# Mutating a minibinder against a Eubacteriales phosphoesterase

The target is a phosphoesterase from Eubacteriales, or possibly one domain of it: MKIAVLSDIHGNGIALSYAIKDFKNLGINKIIILGDVVMKGPMPSQVMELLNDKSLEILAWIKGNTDMWFEEISETWMNSSVKERQLYLYYKYAEDNLKKEQILFIKNLPLEYSLLLNEFKILCVHGTPKSIVEAIDDSVSEDEIRKAINGVSEQVILCGHSHTCFIGEVNNKKIFNVGSIGNSLDGDNRISYGILDISKKEIKCTNRRIEYPINEIIDISIKNKFPLLDEYKSVILTACMNLKQ

The starting design is a 71-residue minibinder: DEEARFSLWYARRFFQFAKQDVRQEFARQGREGEPITRADLVEALRARQRRNGLDEELVEFVIERLDEFMR

Structure prediction before any mutation:
Amino acid sequence: MKIAVLSDIHGNGIALSYAIKDFKNLGINKIIILGDVVMKGPMPSQVMELLNDKSLEILAWIKGNTDMWFEEISETWMNSSVKERQLYLYYKYAEDNLKKEQILFIKNLPLEYSLLLNEFKILCVHGTPKSIVEAIDDSVSEDEIRKAINGVSEQVILCGHSHTCFIGEVNNKKIFNVGSIGNSLDGDNRISYGILDISKKEIKCTNRRIEYPINEIIDISIKNKFPLLDEYKSVILTACMNLKQ
Amino acid sequence: DEEARFSLWYARRFFQFAKQDVRQEFARQGREGEPITRADLVEALRARQRRNGLDEELVEFVIERLDEFMR
């Protein structure tokens, strides 16, 4: 059994369409969605429509931290810190460019999901088992990983949030951070998604890196008057966050 | 309701999520392959409501349409 594991789409409908073509060409129609689907990108409604494909069997769909913004961000953030104002602008763009039913759908998603597939227990989280805003990747010490997964009964943990792929094993648990479909932050601007291959005896986790026409998402961001456009273009092109001086 | 908050495609997705929940519970109980009943789906939707704060109006909207979705 093969499953495509998707995370951190961030309103990048061009990247998502190419990821879907890629895993369908591999004969994969089962998917897991680890959240952060619509925020911080120019095509929130189109991403939702692409995922409304009846040929896709969604085994789990959970919230990420930016999916919680429909419940957490208010108009007062516009007059707060520079950072909070920036988050408000991203949130307001998504709110203005989604149908009410799409927003309500996202608000009704769970924060985690546990799967039993071919006797393997798999935990789906956005960040870590203990926090939707913390992550597991190469920047996190093994001791911090042990603390984050302490008490987890599942043998495999699927996660995202960091926008950087990570495959590792800690306390005999496989940890697979699938990176980002639409907003990679590892210096590689390609799509990142995971393939979970489940047999009777083992689970294999592989990362897919797929090129997509980055100029098309940039052109759409300009056409749609996406907020914070210079920052968005820089991240999409370089896959690096620009730290302000 | 002439201005319903939920569409049929949206409701069908939560029907599919409820069906997946039942399938997973059956697997944990060693009941794989048993037919999923309307009562199983109602309980799965109610469990999501209790566990994850699923909107009561959405749960009722899906329950009203279960017979259609199960066809």

The site centers on the target's I58, W61, F105 and L109, a hydrophobic group bordered by polar residues such as N52, E101 and N108. The binder's first helix lies across this surface and reaches the target strand carrying Y113, L115 and L116. Its second and third helices, with the loop between them, meet target N108 and P110.

The structures here are computed rather than measured, so read every effect on binding as a prediction. Mutations are always in the binder, and each variant is built on and compared with the incumbent, the best design so far.

## Around the edges of the site

The first variant is S7->K/Q20->F/N52->F/L58->Q. In the starting binder, S7 hydrogen-bonds to target E101, and Q20 rests on target L59 and bonds to its backbone. Binder N52 and L58 lie against target P110 and N108, respectively.

Predicted affinity after these mutations stands far below the incumbent's. The variant has no reliable modeled placement, so its contacts cannot be read. Removing hydrogen-bonding side chains may contribute, but no single mutation can be blamed.

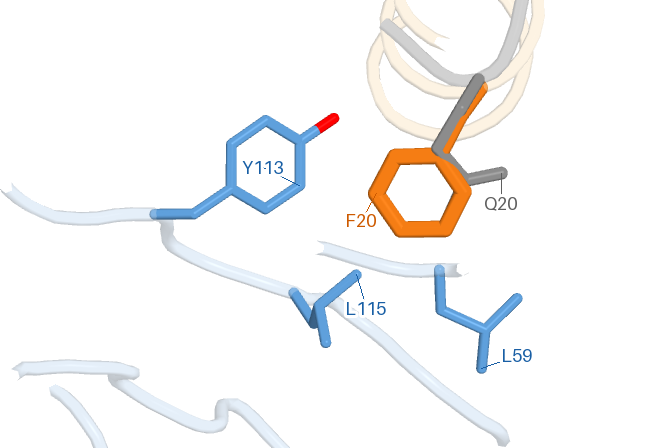
Q20->F overlaid on the incumbent's pose, with the old side chain in gray, the new one in orange, and target L59, Y113 and L115 in blue. The close-ups each come from a single predicted structure, whose polar contacts are dashed; the text counts only contacts that most of the models share.

Let's talk about F6->L/D21->N/R23->Y/L58->F. Binder F6 and L58 touch target L104 and N108, D21 hydrogen-bonds to target Y113, and R23 forms a salt bridge with target E57. The set badly hurts predicted binding. Again the bound arrangement is uncertain, leaving open whether the lost charges or the reshaped hydrophobic side chains matter more.

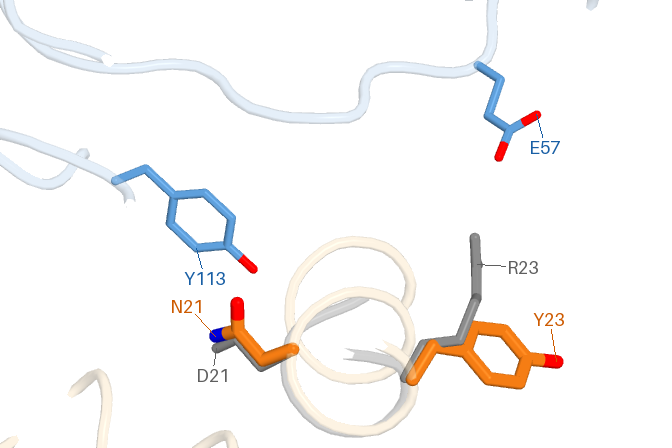
R23->Y and D21->N overlaid on the incumbent's pose, beside target E57 and Y113.

S7->Y/W9->S/N52->L replaces the serine bonded to target E101, the tryptophan lying on target N52 and the asparagine against target P110. Incorporating it is expected to reduce affinity.

Binder Y7 and S9 only graze the target, while L52 keeps the proline contact and F6 picks up target K100 and E101. Those gains may be too little to replace a hydrogen bond and a broad aromatic surface.

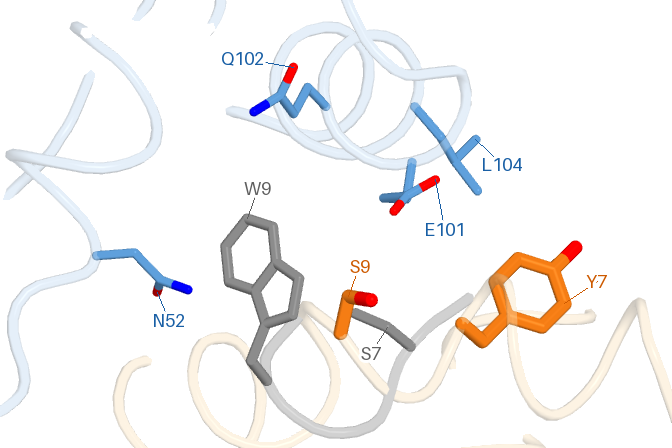
W9->S and S7->Y with target N52, E101, Q102 and L104.

R48->H changes a second-helix arginine that just brushes target P110 and Y113. With the incumbent as the baseline, it lowers predicted affinity. The histidine settles against the proline, but elsewhere binder S7 loses its hydrogen bond to target E101, and R13 loses its bond to the backbone of target D53. A small shift of the binder may offset the closer local fit.

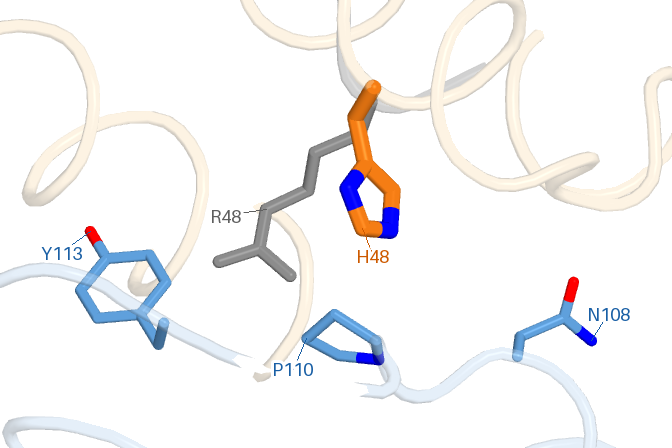
R48->H with target N108, P110 and Y113.

R5->K alters a residue in the binder's opening loop that skims target E101 and L104. Next to the incumbent, this variant is predicted to bind about equally well. Lysine keeps both the positive charge and the glancing contact, which probably explains why so little changes.

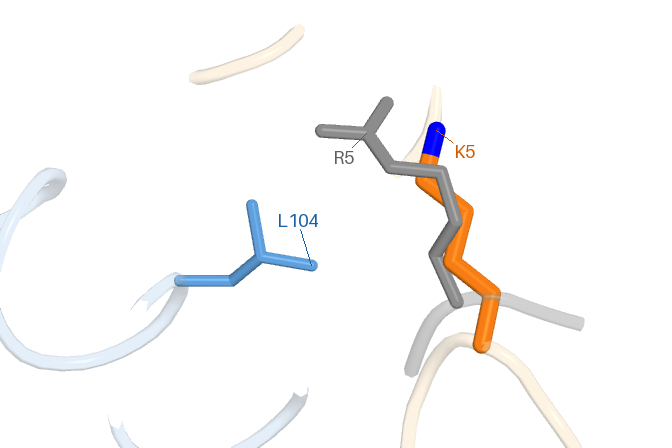
R5->K beside target L104.

## The first helix and the surface around target F105

R13->D reverses a charge in the middle of the interface. Binder R13 lies across target I58 and F105 and hydrogen-bonds to the backbone of target L51 and D53. Computed affinity after the mutation stands roughly level with the incumbent's.

Aspartate retains only the contact with target F105, and binder S7 and Q20 lose hydrogen bonds too. The contacts do not explain why these losses are tolerated.

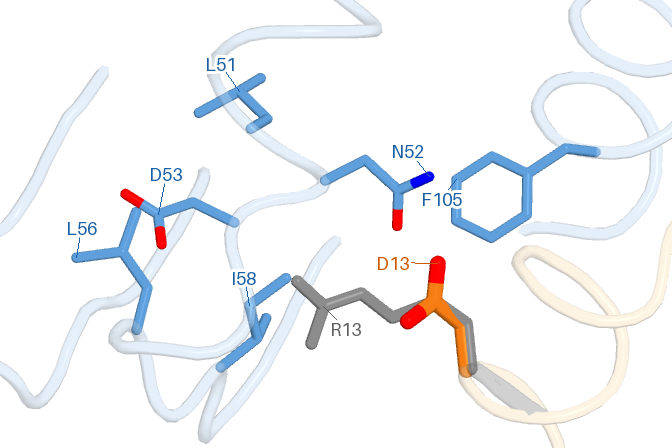
R13->D with target L51, N52, D53, L56, I58 and F105.

Now consider W9->E/F17->L/R23->E. Binder W9 touches target N52, F17 nestles among target I58, W61, F105 and L109, and R23 pairs with target E57. Together the mutations leave predicted binding about the same.

Binder E9 sits near the like-charged target E49, L17 reaches only target I58 and F105, and E23 has no lasting partner. This suggests that neither the salt bridge nor the aromatic ring at position 17 is essential.

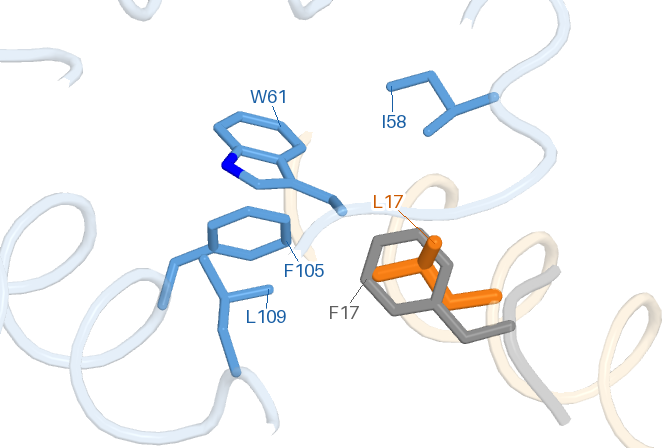
F17->L with target I58, W61, F105 and L109.

R13->W returns to the arginine that bonds to the target backbone and covers target I58 and F105. Incorporating it is not expected to alter affinity appreciably. Tryptophan keeps both hydrophobic contacts and hydrogen-bonds to target N52, while binder Y10 gains a bond to target E49. The position appears able to accommodate a large ring without profiting from it.

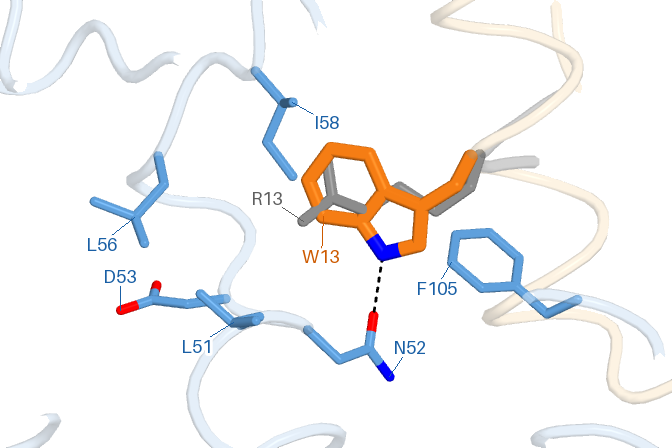
R13->W with target L51, N52, D53, L56, I58 and F105.

R5->V/S7->N/A27->Y spans both ends of the site. Binder R5 lightly touches target E101 and L104, S7 bonds to that same glutamate, and A27 just reaches target L116. Against the incumbent baseline, the combination sharply lowers predicted affinity.

Yet binder V5 contacts target K100, E101 and L104, and N7 keeps the hydrogen bond. Binder Y27 lies on target L116 and L117 and bonds to the backbone of target N118 and E119. Although binder Q20 loses its backbone bond, the contacts offer no clear reason for so large a drop.

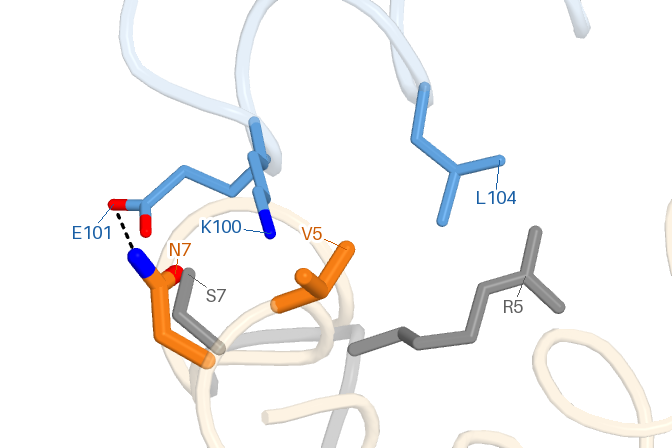
R5->V and S7->N with target K100, E101 and L104.

F14->Y adds a hydroxyl to a ring that sits against target F105 and N108. Next to the incumbent, the variant is predicted to bind worse. Tyrosine keeps both contacts and bonds to the backbone of target F105, but binder L58 comes away from target N108. A hydroxyl must shed water to enter an interface, and the new bond may not repay that cost.

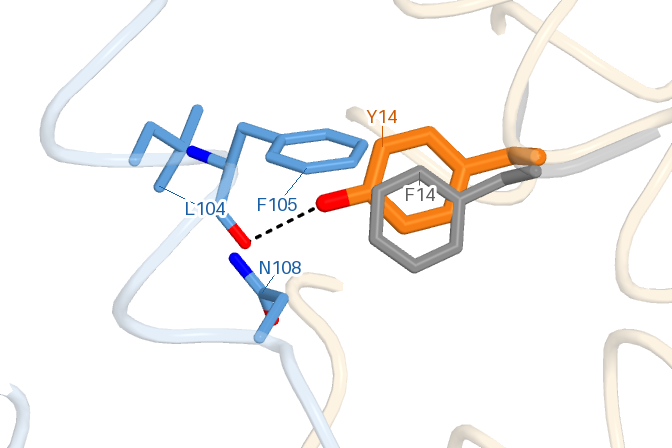
F14->Y with target L104, F105 and N108.

R13->S puts a small polar side chain where arginine spans target I58, F105 and the backbone of target L51 and D53. Predicted affinity afterward stands far below the incumbent's, and the modeled complex is too uncertain to interpret. Lost reach alone is a poor explanation, since the short aspartate is tolerated here. The cause remains unclear.

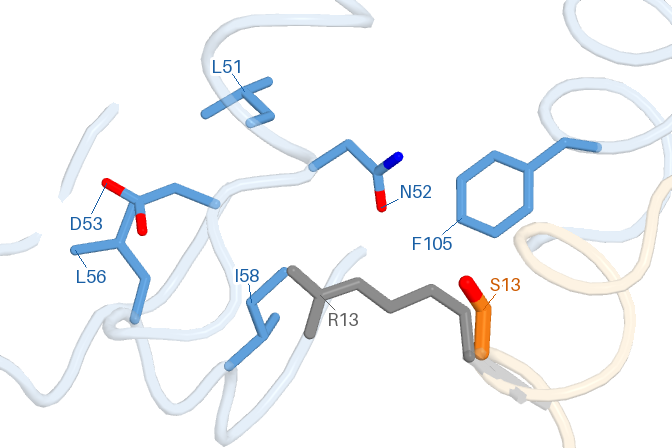
R13->S overlaid on the incumbent's pose, with target L51, N52, D53, L56, I58 and F105.

Let's turn to F6->L/W9->E/Y10->W/A27->I. Binder F6 rests on target L104, W9 on target N52, and Y10 on target E101 and F105, while A27 grazes target L116. The set helps predicted binding, and all four mutations pass into the new incumbent.

Binder W10 keeps the tyrosine's partners and adds target M48, N52 and W61. Binder L6 meets target E101, L104 and F105, and I27 sits against target L116. Binder E9 bonds to target N52, though it lies near the negative target E49. Broader hydrophobic coverage is a plausible reason for the gain, with the larger indole ring bridging two target helices, but no mutation is tested alone.

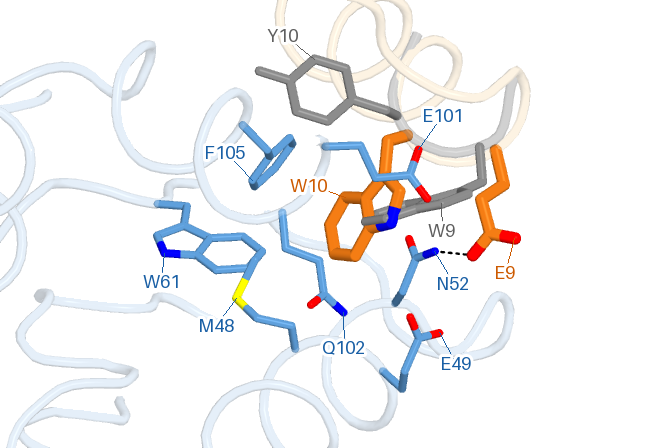
Y10->W and W9->E with target M48, E49, N52, W61, E101, Q102 and F105.

## The binder's loops

L54->M changes a leucine that leans on target N108 from the loop after the second helix. Incorporating it is predicted to boost affinity, and it joins the incumbent. Methionine touches the same asparagine, while binder E3 loses contact with target K100. With no new partner to account for the gain, one possibility is that the flexible, unbranched side chain fits this surface more comfortably.

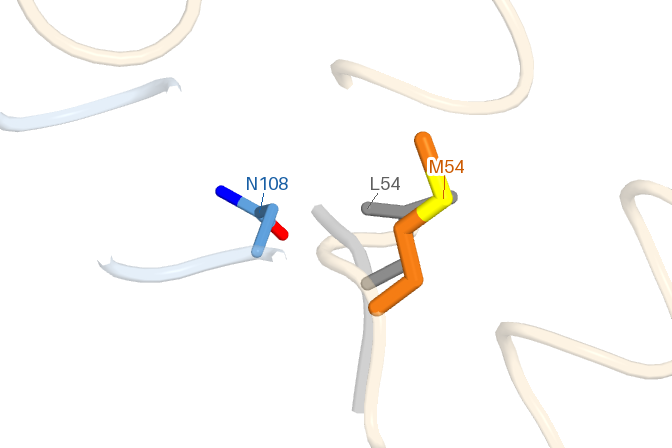
L54->M beside target N108.

D1->S removes an acidic side chain at the binder's tip, where it has no persistent target contact. Predicted affinity stays near the incumbent's baseline, so D1 is retained. Serine finds no partner either, as seems reasonable for a position outside the interface. Binder E9 stops resting against target N52, at no evident cost.

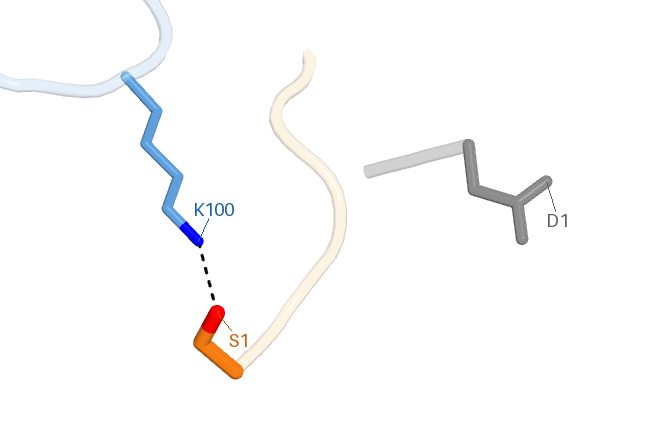
D1->S with target K100, the earlier binder overlaid on the variant's pose.

## Along the first helix and out to the rim

S7->H/F14->R/Q20->T/I27->Y runs the length of the binding face. In the incumbent, S7 bonds to target E101, F14 covers target F105 and N108, Q20 touches target Y113, and I27 meets target L116. Next to that design, the variant is predicted to bind worse.

Binder H7 still bonds to the glutamate, and Y27 adds a bond to the backbone of target E119. However, binder R14 loses target N108, T20 makes only faint contact, and L6 leaves target L104 and F105. Thinner packing and a new charge beside a hydrophobic surface could both contribute.

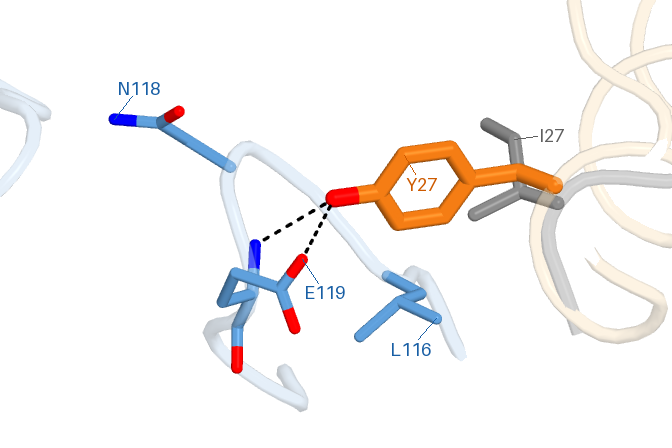
I27->Y with target L116, N118 and E119.

Next comes F15->Y/F17->L/Q20->V. Binder F15 has no regular target partner, F17 contacts target I58, W61, F105 and L109, and Q20 lies on target Y113. Predicted affinity after these mutations stands above the incumbent's, so all three are carried forward.

Binder Y15 remains off the interface, L17 touches only target I58, and V20 rests on target L59. Valine may suit that leucine neighbor, or the changes may help the helix sit better. The contacts alone do not settle it.

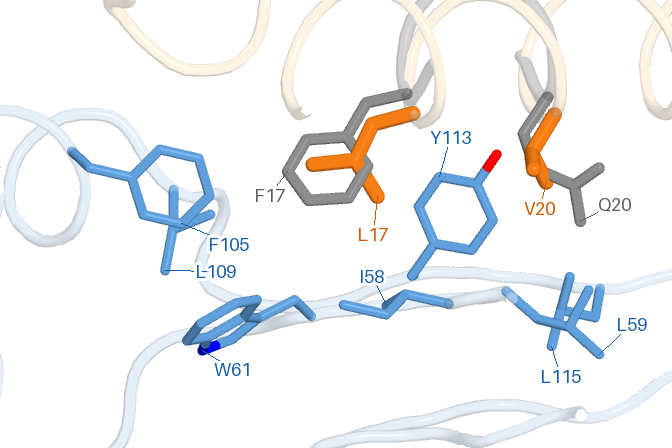
F17->L and Q20->V with target I58, L59, W61, F105, L109, Y113 and L115.

Let's look at E9->H/N52->A/D55->Q/L58->Q. Binder E9 is close to target E49, and binder N52 touches target P110. The backbone of binder D55 bonds to target N108, and L58 contacts target L104 and N108. The set makes little difference to predicted binding, and the incumbent stays.

Binder H9 replaces the like-charge pairing with hydrogen bonds to target E49 and N52. Binder A52 keeps the proline contact and Q55 adds a side-chain bond to target N108, but Q58 scarcely reaches the target. Gains and losses may cancel.

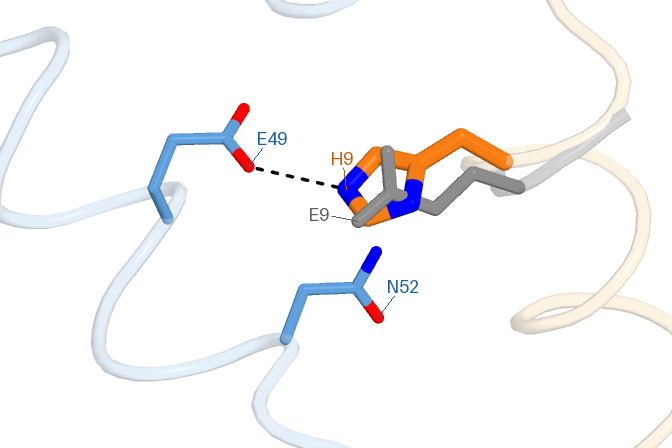
E9->H with target E49 and N52.

## The whole interface

The best design overall carries F6->L/W9->E/Y10->W/F15->Y/F17->L/Q20->V/A27->I/L54->M. It is predicted to bind far better than the start, and its interface is modeled with confidence.

Its sequence is: DEEARLSLEWARRFYQLAKVDVRQEFIRQGREGEPITRADLVEALRARQRRNGMDEELVEFVIERLDEFMR

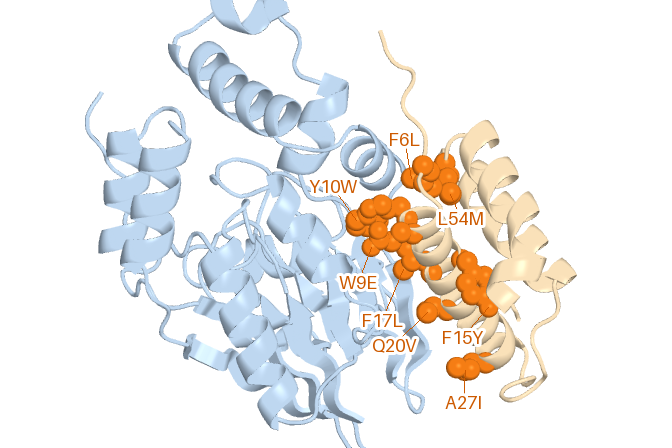
The final complex, with the target in pale blue, the binder in pale orange and the side chains that differ from the start as orange spheres.

For this target, the predictions favor a largely hydrophobic face along the binder's first helix. Aromatic W10 and F14 meet target F105, with the tryptophan extending to target M48 and W61. Aliphatic L6, L17, V20 and I27 meet target L104, I58, L59 and L116, respectively. Apart from the original F14, these residues arrive in groups and share the credit. Methionine at binder position 54, against target N108, is the only gain isolated by a single mutation.

Around that face, the favored design keeps hydrogen bonds from binder S7 to target E101, from D21 to target Y113, from Q24 to the backbone of target L116, and from the backbone of D55 to target N108. Binder position 9 accepts varied chemistry, while position 13 is erratic, tolerating aspartate and tryptophan in place of arginine.

The predictions argue against serine at 13, tyrosine at 14 and histidine at 48. Replacing S7 or placing tyrosine at 27 also warrants caution, since both appear only in poorer variants, though always alongside other mutations. At this site, extra contacts and hydrogen bonds do not by themselves mean better predicted binding.